Researcher: The surface this nanobody covers on Immunity protein 30 domain-containing protein is largely acidic: a loop bearing two adjacent tyrosines, a second loop, and the helices beside them.

The target sequence is: MITFRKLIGDINKNQESDQQSPLEVWFESVLDVPIDSLAVEDLCRAIRQKVCIEQLMPRVLAVLTEDPLAGEYYDGELIASLSTLGNGDLKNSKDVFFEIKKIINKIDTSDLDSELKSDVLKISK

The starting nanobody is: QLQLVESGGGLVQAGGSMRLSCAASRNIRHRRVGWHRQAPGKQRELVAKIRRRKIFYADSVKGRFTISRDNTKNTVYLQMNSLKVEDTAVYYCAAVQYRSLLYYWGQGTQVTVSS

In silico complex, binder last:
């Protein structure tokens, strides 16, 4: 099983106090979760933090295969997270991202609000 | 901007029923929408939330309250049955902003349950 701990090791293991930031607390909570089992909310946050993008992409594909508009707080939250990635972030993930784009290209955008539609269209092509 | 307007509140006897409506000024089909309530002197608490078919209820209202959505009217409802005096509160509708953890809030509607 591949986890964030296995890929990058402990974060803040020298910290003995209760002075962890909310982001540090969150990352500790997912360190030992198998990446292929990450919940949508945690997957979206990991992508926004640009942590282990190559290893996240198969999980992204699996989630989008079940629900192209996957999200925790709004439809398309996973797509919105992906829209923050650049070519450098995806250089080792081109095959998987191509499959992701195929799914996103099939989304009917006619009833999407303008912000979600913009993100869908940005990733398409 | 998204505007939310709650309606349907008022006075009801314990054991009674009431339906609240939250009308949105724009499409909310793809947003999480929730009902919150605040009793005098207490913190605002989540009552129910909905995104597509995913629904959550607070334990205190489970089995008595039903949240639903009519996307053709941009409206979310809260059906409240078997009302108790402790359900007395101002009820607020909230919708999540796109790309944010912040909410748009309505002005609230008063629900008063008398014994």
């Amino acid at each position: 099983m591949i986890t964030f701990r296995k890929l990058i090791g402990d974060i803040n293991k020298n910290q003995e106090s209760d002075q962890q930031s909310p982001l540090e607390v969150w990352f500790e909570s997912v360190l030992d979760v198998p990446i292929d089992s990450l919940a949508v909310e945690d997957l979206c946050r990991a992508i926004r933090q640009k942590v282990c993008i190559e290893q996240l992409m198969p999980r992204v594909l699996a989630v989008l295969t079940e629900d192209p508009l996957a999200g925790e707080y709004y439809d398309g939250e996973l797509i919105a997270s992906l829209s923050t990635l650049g070519n450098g972030d995806l250089k080792n993930s081109k095959d998987v991202f191509f499959e992701i784009k195929k799914i996103i290209n099939k989304i009917d955008t006619s009833d999407l609000d303008s912000e979600l539609k913009s993100d869908v269209l940005k990733i398409s092509k | 901007q998204l505007q939310l307007v709650e309606s349907g509140g008022g006075l009801v006897q314990a054991g009674g029923s009431m339906r609240l409506s939250c009308a949105a000024s724009r499409n909310i089909r793809h947003r999480r929408v929730g009902w919150h309530r605040q009793a005098p002197g207490k913190q605002r608490e989540l009552v129910a939330k909905i995104r597509r078919r995913k629904i959550f209820y607070a334990d205190s209202v489970k089995g008595r309250f039903t949240i639903s959505r009519d996307n053709t009217k941009n409206t979310v409802y809260l059906q409240m049955n078997s009302l108790k005096v402790e359900d007395t509160a101002v009820y607020y509708c909230a919708a999540v902003q796109y790309r944010s953890l912040l909410y748009y809030w309505g002005q609230g509607t008063q629900v008063t349950v008398s014994s």

How do they meet?

Modeller: Every structure and binding outcome here is computed rather than measured. CDR1 and CDR2 meet the target loop from D67 to D75, with CDR1 also reaching D111 to D113. CDR3 lies against the target's Y73 and Y74 and the helix carrying E115, L116 and D119. Numbering is sequential along each chain, with no antibody scheme. Each round starts from the template, the best design so far.

Researcher: What does R52->L do in CDR2?

Modeller: That variant is predicted to bind much more weakly. Arginine forms salt bridges with the target's D67 and D75, which leucine cannot do. Their loss is a plausible cause, but the variant has no reliable placement from which to read new contacts.

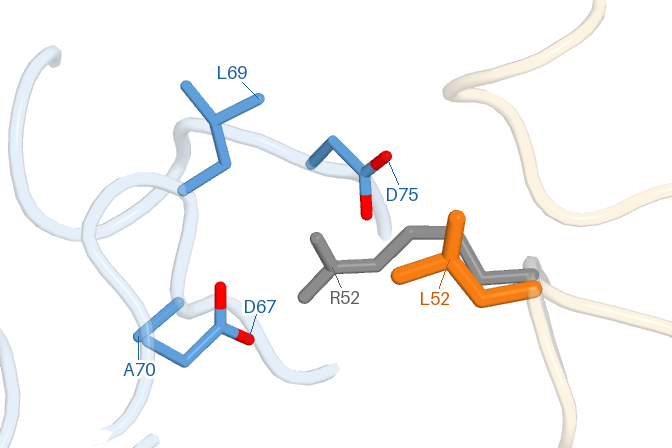
R52->L is shown with the old side chain in gray, the new one in orange, and target residues D67, L69, A70 and D75 in blue. Here and below, any dashes link polar atoms that lie close in one sampled model; only those that persist from model to model count as bonds in the text.

Researcher: And R29->S, in CDR1?

Modeller: Predicted binding is about the same. Arginine rests against the target's D111 and pairs with its charge, whereas serine only grazes target D75. That salt bridge appears dispensable. The template stays as it is.

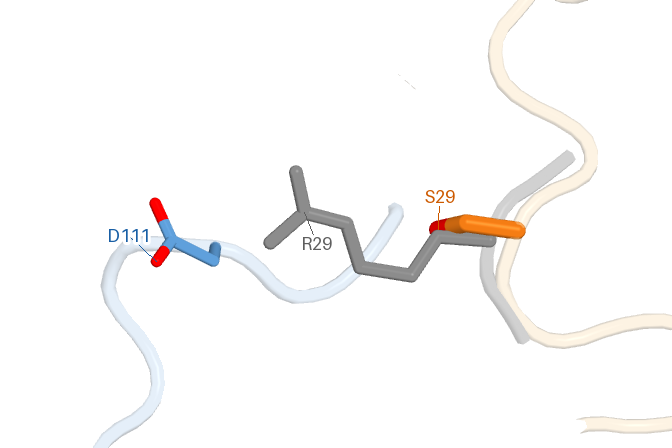
R29->S is shown with target residue D111.

Researcher: How does R99->P fare in CDR3?

Modeller: It is predicted to bind more weakly. Arginine makes a salt bridge to target D119 and hydrogen bonds to target S83 and, through its backbone, Y74. Proline, lacking both charge and a backbone NH, merely brushes Y74. The binder's Y98 also stops packing against D119.

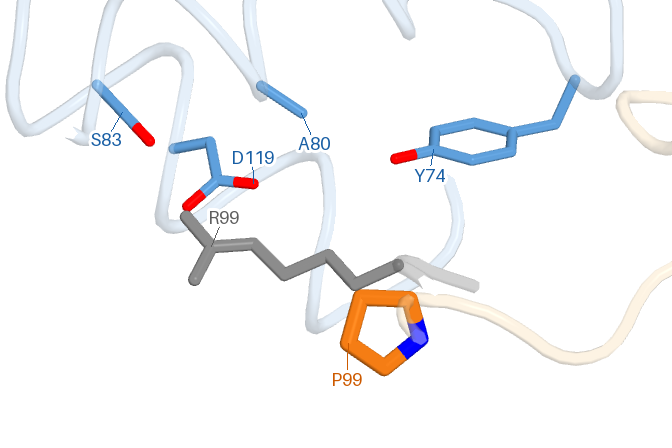
R99->P appears with target residues Y74, A80, S83 and D119.

Researcher: What about R52->F?

Modeller: The nanobody is predicted to bind more weakly. Phenylalanine still lies against target D75, but both salt bridges go, and the binder's R51 loses its packing with target Y74. Bulk seems an incomplete substitute for charge here.

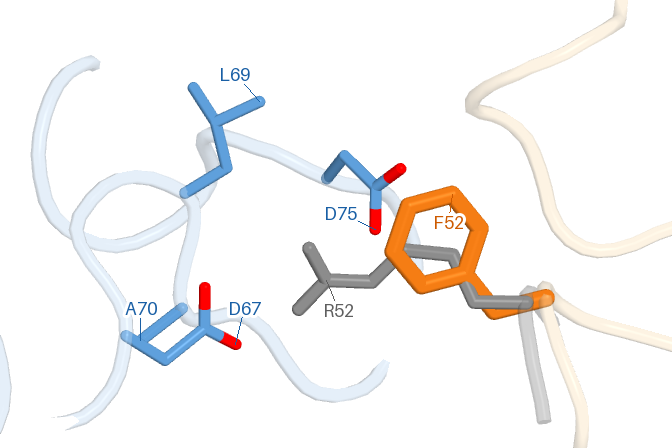
R52->F is drawn with target residues D67, L69, A70 and D75.

Researcher: What comes of L101->I in CDR3?

Modeller: It is predicted to bind about as tightly as the template. Isoleucine touches target Y73 more lightly than leucine does, and the binder's R99 loses its backbone hydrogen bond to target Y74, without apparent cost. Leucine stays.

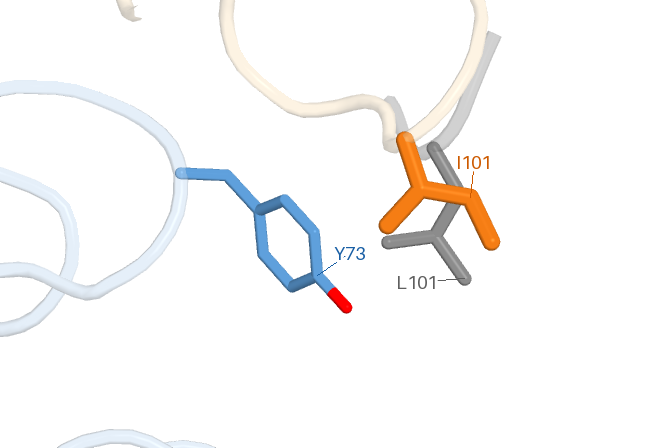
L101->I is shown with target residue Y73.

Researcher: And V96->M, in the same loop?

Modeller: With methionine, the design is predicted to bind more weakly. Valine just reaches the target's Y73 and Y74. The longer side chain packs against Y73, but the binder's R32 loses its backbone hydrogen bond to that residue, so the extra bulk may disturb CDR1.

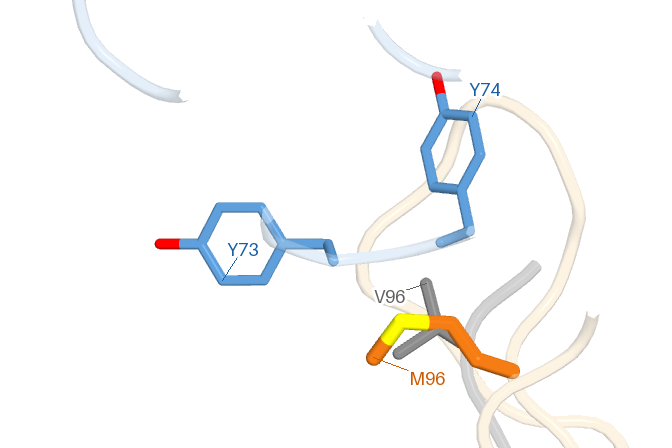
V96->M appears with target residues Y73 and Y74.

Researcher: What happens with S100->H, also in CDR3?

Modeller: This variant is predicted to bind more weakly. Serine skims target Y74, and histidine finds no consistent partner. So small a change in contacts does not explain the result.

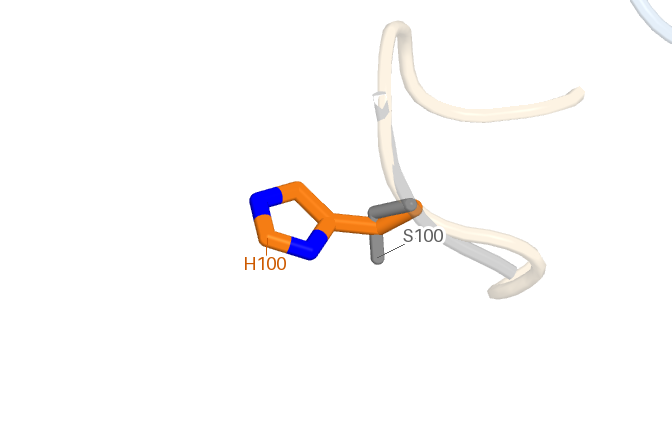
S100->H is shown with no target residue near enough to draw.

Researcher: What does R51->Y do in CDR2?

Modeller: It is predicted to bind more tightly and becomes the template. Arginine has a salt bridge to target D75 and hydrogen bonds to the backbone of G71 and E72. Tyrosine instead lies along target G71 through Y74, hydrogen bonding to the backbone of Y74 and D75 and to the D75 side chain. A broad ring with a polar tip seems to suit this loop. Nearby, the binder's K54 gains a salt bridge to target E72, and its R52 a hydrogen bond to the target backbone at L69.

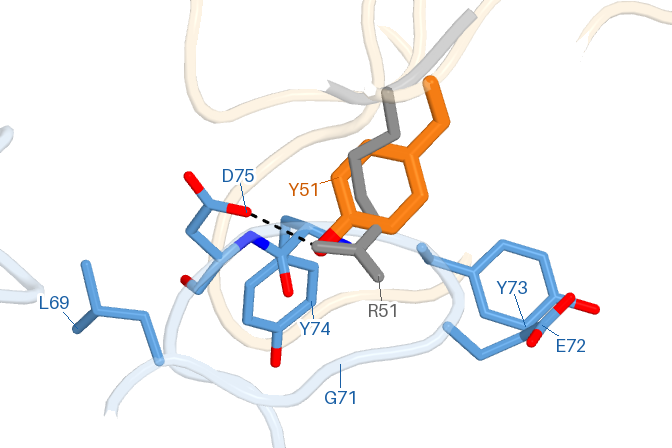
R51->Y is drawn with target residues L69 and G71 through D75.

Researcher: And Y51->G on that template?

Modeller: The design is predicted to bind more weakly. Glycine keeps none of the ring's contacts, and the binder's K54 loses its salt bridge. The binder's R32 picks up bonds to target G71 and D75, perhaps compensating in part.

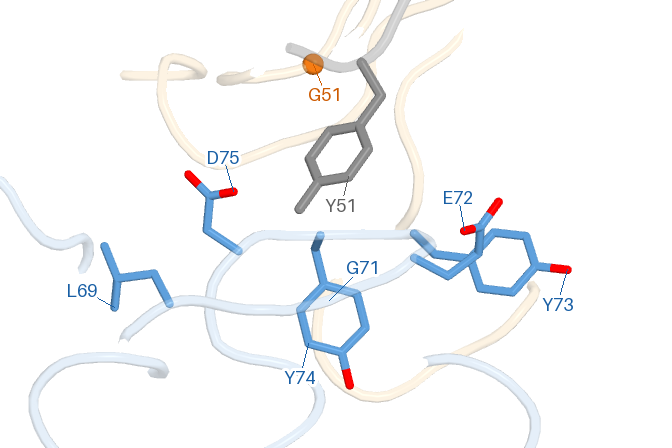
Y51->G is shown with target residues L69 and G71 through D75.

Researcher: How about Y98->E in CDR3?

Modeller: That variant is predicted to bind much more weakly. Tyrosine sits among the target's Y74, A80, E115, L116 and D119, hydrogen bonding to D119. Glutamate packs only against target Y74 and D113, and puts negative charge near D113 and E115. Repulsion and lost packing probably both contribute.

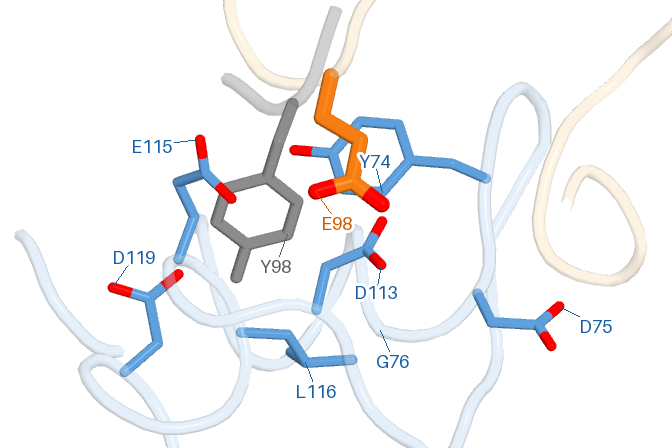
Y98->E appears with target residues including Y74, D113, E115, L116 and D119.

Researcher: What does R52->H give?

Modeller: It is predicted to bind more weakly. Histidine touches and hydrogen bonds to target D75, but the salt bridges to D67 and D75 and the bond to the L69 backbone disappear. Like leucine and phenylalanine, this mostly neutral residue points to a need for arginine's charge and reach.

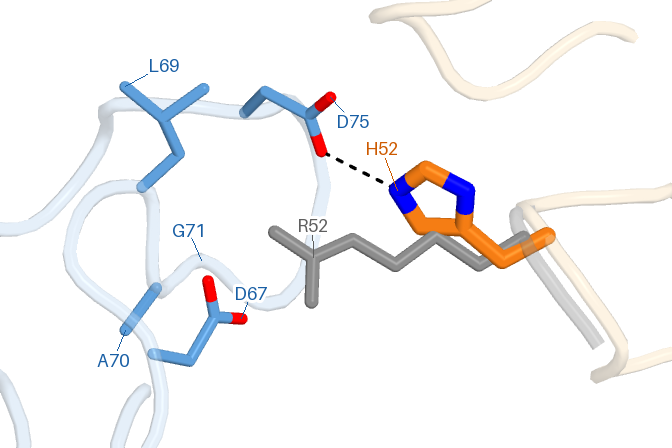
R52->H is drawn with target residues D67, L69, A70, G71 and D75.

Researcher: And R32->G, in CDR1?

Modeller: The nanobody is predicted to bind more tightly, so G32 joins Y51 in the template. The backbone hydrogen bond with target Y73 survives, while arginine's packing there and its bonds to target E72 go. Lost contacts do not explain a gain. One possibility is that glycine eases crowding beside the binder's Y51, which uses the same loop.

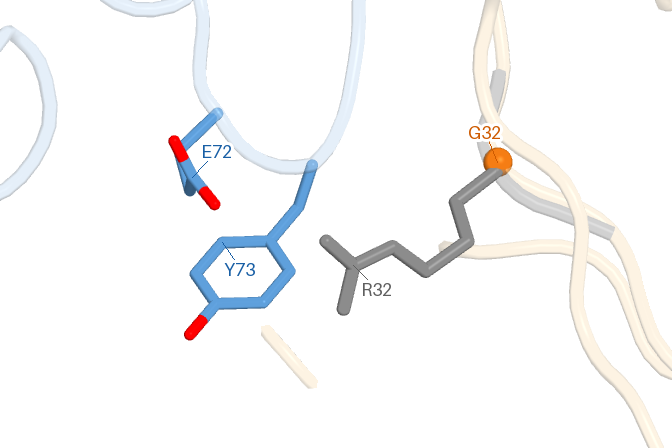
R32->G is shown with target residues E72 and Y73.

Researcher: What happens with Y51->V?

Modeller: With valine, it is predicted to bind much more weakly. Packing along the target loop shrinks to Y73 alone, tyrosine's hydrogen bonds vanish, and the binder's K54 lets go of target E72. The drop exceeds glycine's, but the templates differ: this one has no R32 that might compensate.

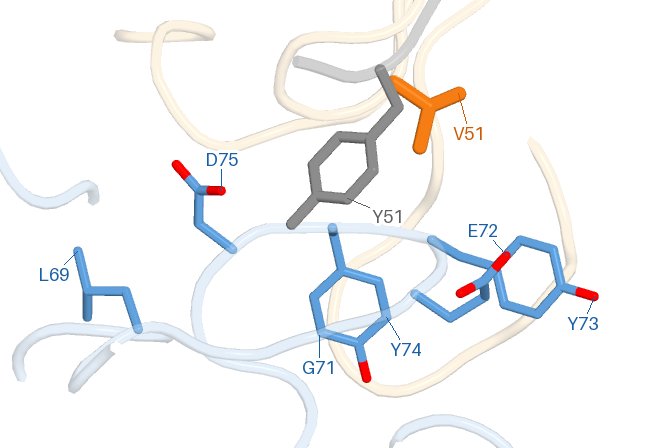
Y51->V appears with target residues L69 and G71 through D75.

Researcher: How does G32->L + Y51->R + Y98->R fare, across all three CDRs?

Modeller: The combination is predicted to bind much more weakly. Leucine keeps the backbone bond to target Y73 and adds packing there. Arginine at 51 pairs with target D75 but covers less of the loop than tyrosine. Arginine at 98 pairs with target D113 but leaves A80 and D119. The binder's R31 and K54 also lose salt bridges. No single mutation can be blamed, though adding positive charge is evidently no guarantee on this acidic surface.

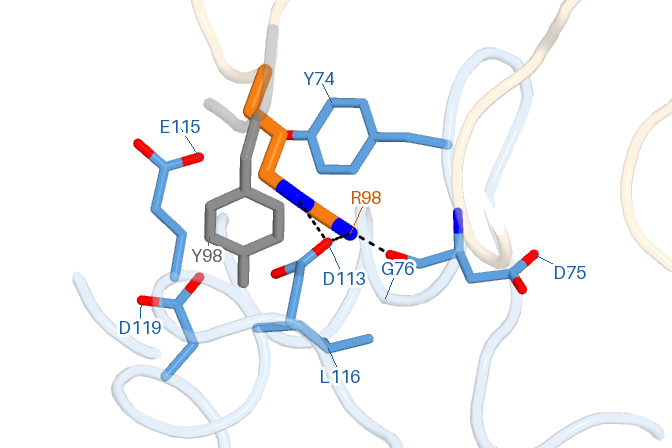
Y98->R is drawn with target residues including Y74, D75, D113, E115 and D119.

Researcher: What about L101->F?

Modeller: Predicted binding is essentially unchanged. In this template leucine has no lasting contact with the target, and phenylalanine only grazes the target's R48. Together with the isoleucine round, that suggests a position tolerant of different hydrophobic shapes. Leucine stays.

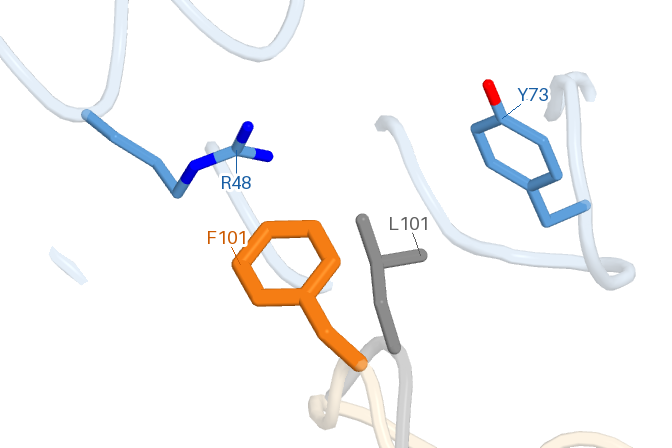
L101->F is shown with target residues R48 and Y73.

Researcher: And R29->K + R99->Y + S100->T, in CDR1 and CDR3?

Modeller: This design is predicted to bind more tightly, and all three mutations enter the template. Lysine keeps the salt bridge to target D111, while threonine loses serine's light touch on target Y74. Tyrosine at 99 gives up arginine's salt bridge and its bond to target S83, but keeps the backbone bond to Y74. It packs against target A80, E115 and D119, hydrogen bonding to D119 and the E115 backbone. The binder's Y98 meanwhile trades target A80 and D119 for D113. The paired tyrosines may cover the helices better, but this round cannot separate the mutations' effects.

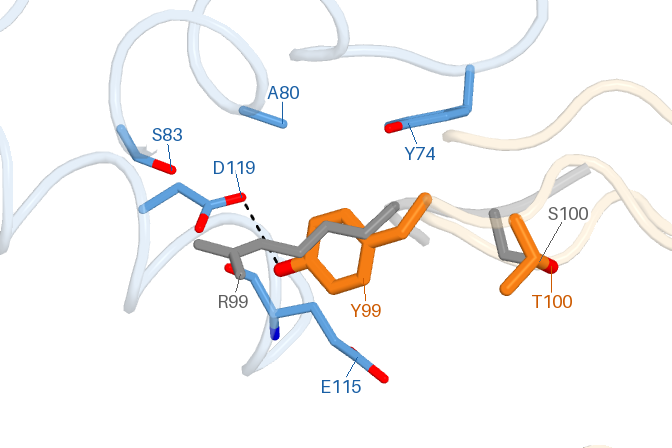
R99->Y + S100->T appears with target residues Y74, A80, S83, E115 and D119.

Researcher: What does R31->I do in CDR1?

Modeller: It is predicted to bind about equally well. Arginine here only brushes the target's Y73, Y74 and D113. Isoleucine settles against Y74, but the binder's H30 and Y98 both lose packing with target L116, which may offset that. The template keeps arginine.

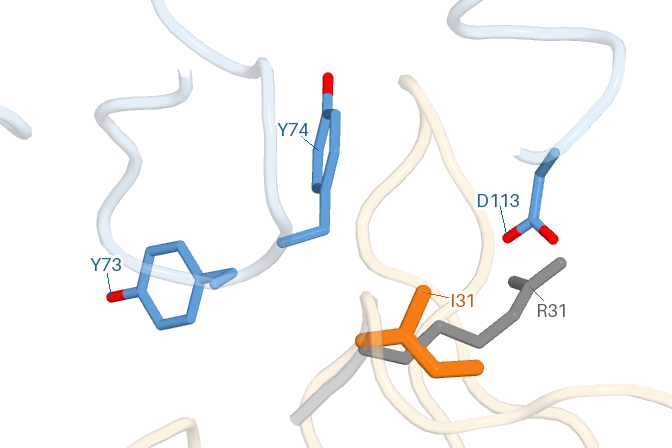
R31->I is drawn with target residues Y73, Y74 and D113.

Researcher: Which design ranks highest overall?

Modeller: The one carrying R29->K + R32->G + R51->Y + R99->Y + S100->T. It is predicted to bind much more tightly than the starting nanobody, with a confidently modelled interface.

Its sequence is: QLQLVESGGGLVQAGGSMRLSCAASRNIKHRGVGWHRQAPGKQRELVAKIYRRKIFYADSVKGRFTISRDNTKNTVYLQMNSLKVEDTAVYYCAAVQYYTLLYYWGQGTQVTVSS

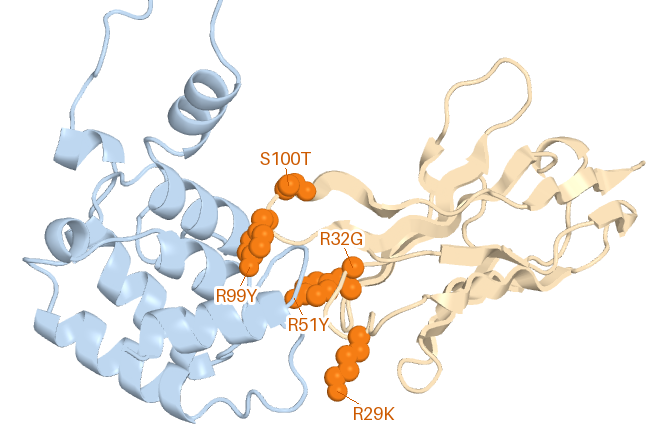
The whole final complex is shown with the target in pale blue, the binder in pale orange, and side chains that differ from the start as orange spheres.

Researcher: So what does this target want from a binder?

Modeller: The predictions favor tyrosines that both pack and hydrogen bond, supported by well-placed positive charge. On the target loop from D67 to D75, that means tyrosine at binder position 51 and arginine at 52, with the binder's K54 reaching target E72. Toward the target's D113 and the helix after it, they favor tyrosine at 98 and probably at 99, though the latter appears only in combination.

In CDR1, H30 and G32 pair backbone to backbone with target D75 and Y73. H30 is never varied, and glycine is preferred to arginine at 32 with Y51 present. Binder positions 29, 31 and 101 tolerate the substitutions tried.

The predictions disfavor neutral replacements at 52, small side chains at 51, negative charge at 98, proline at 99, methionine at 96 and histidine at 100. Although the surface is acidic, they often prefer a close, hydrogen-bonded fit to another arginine.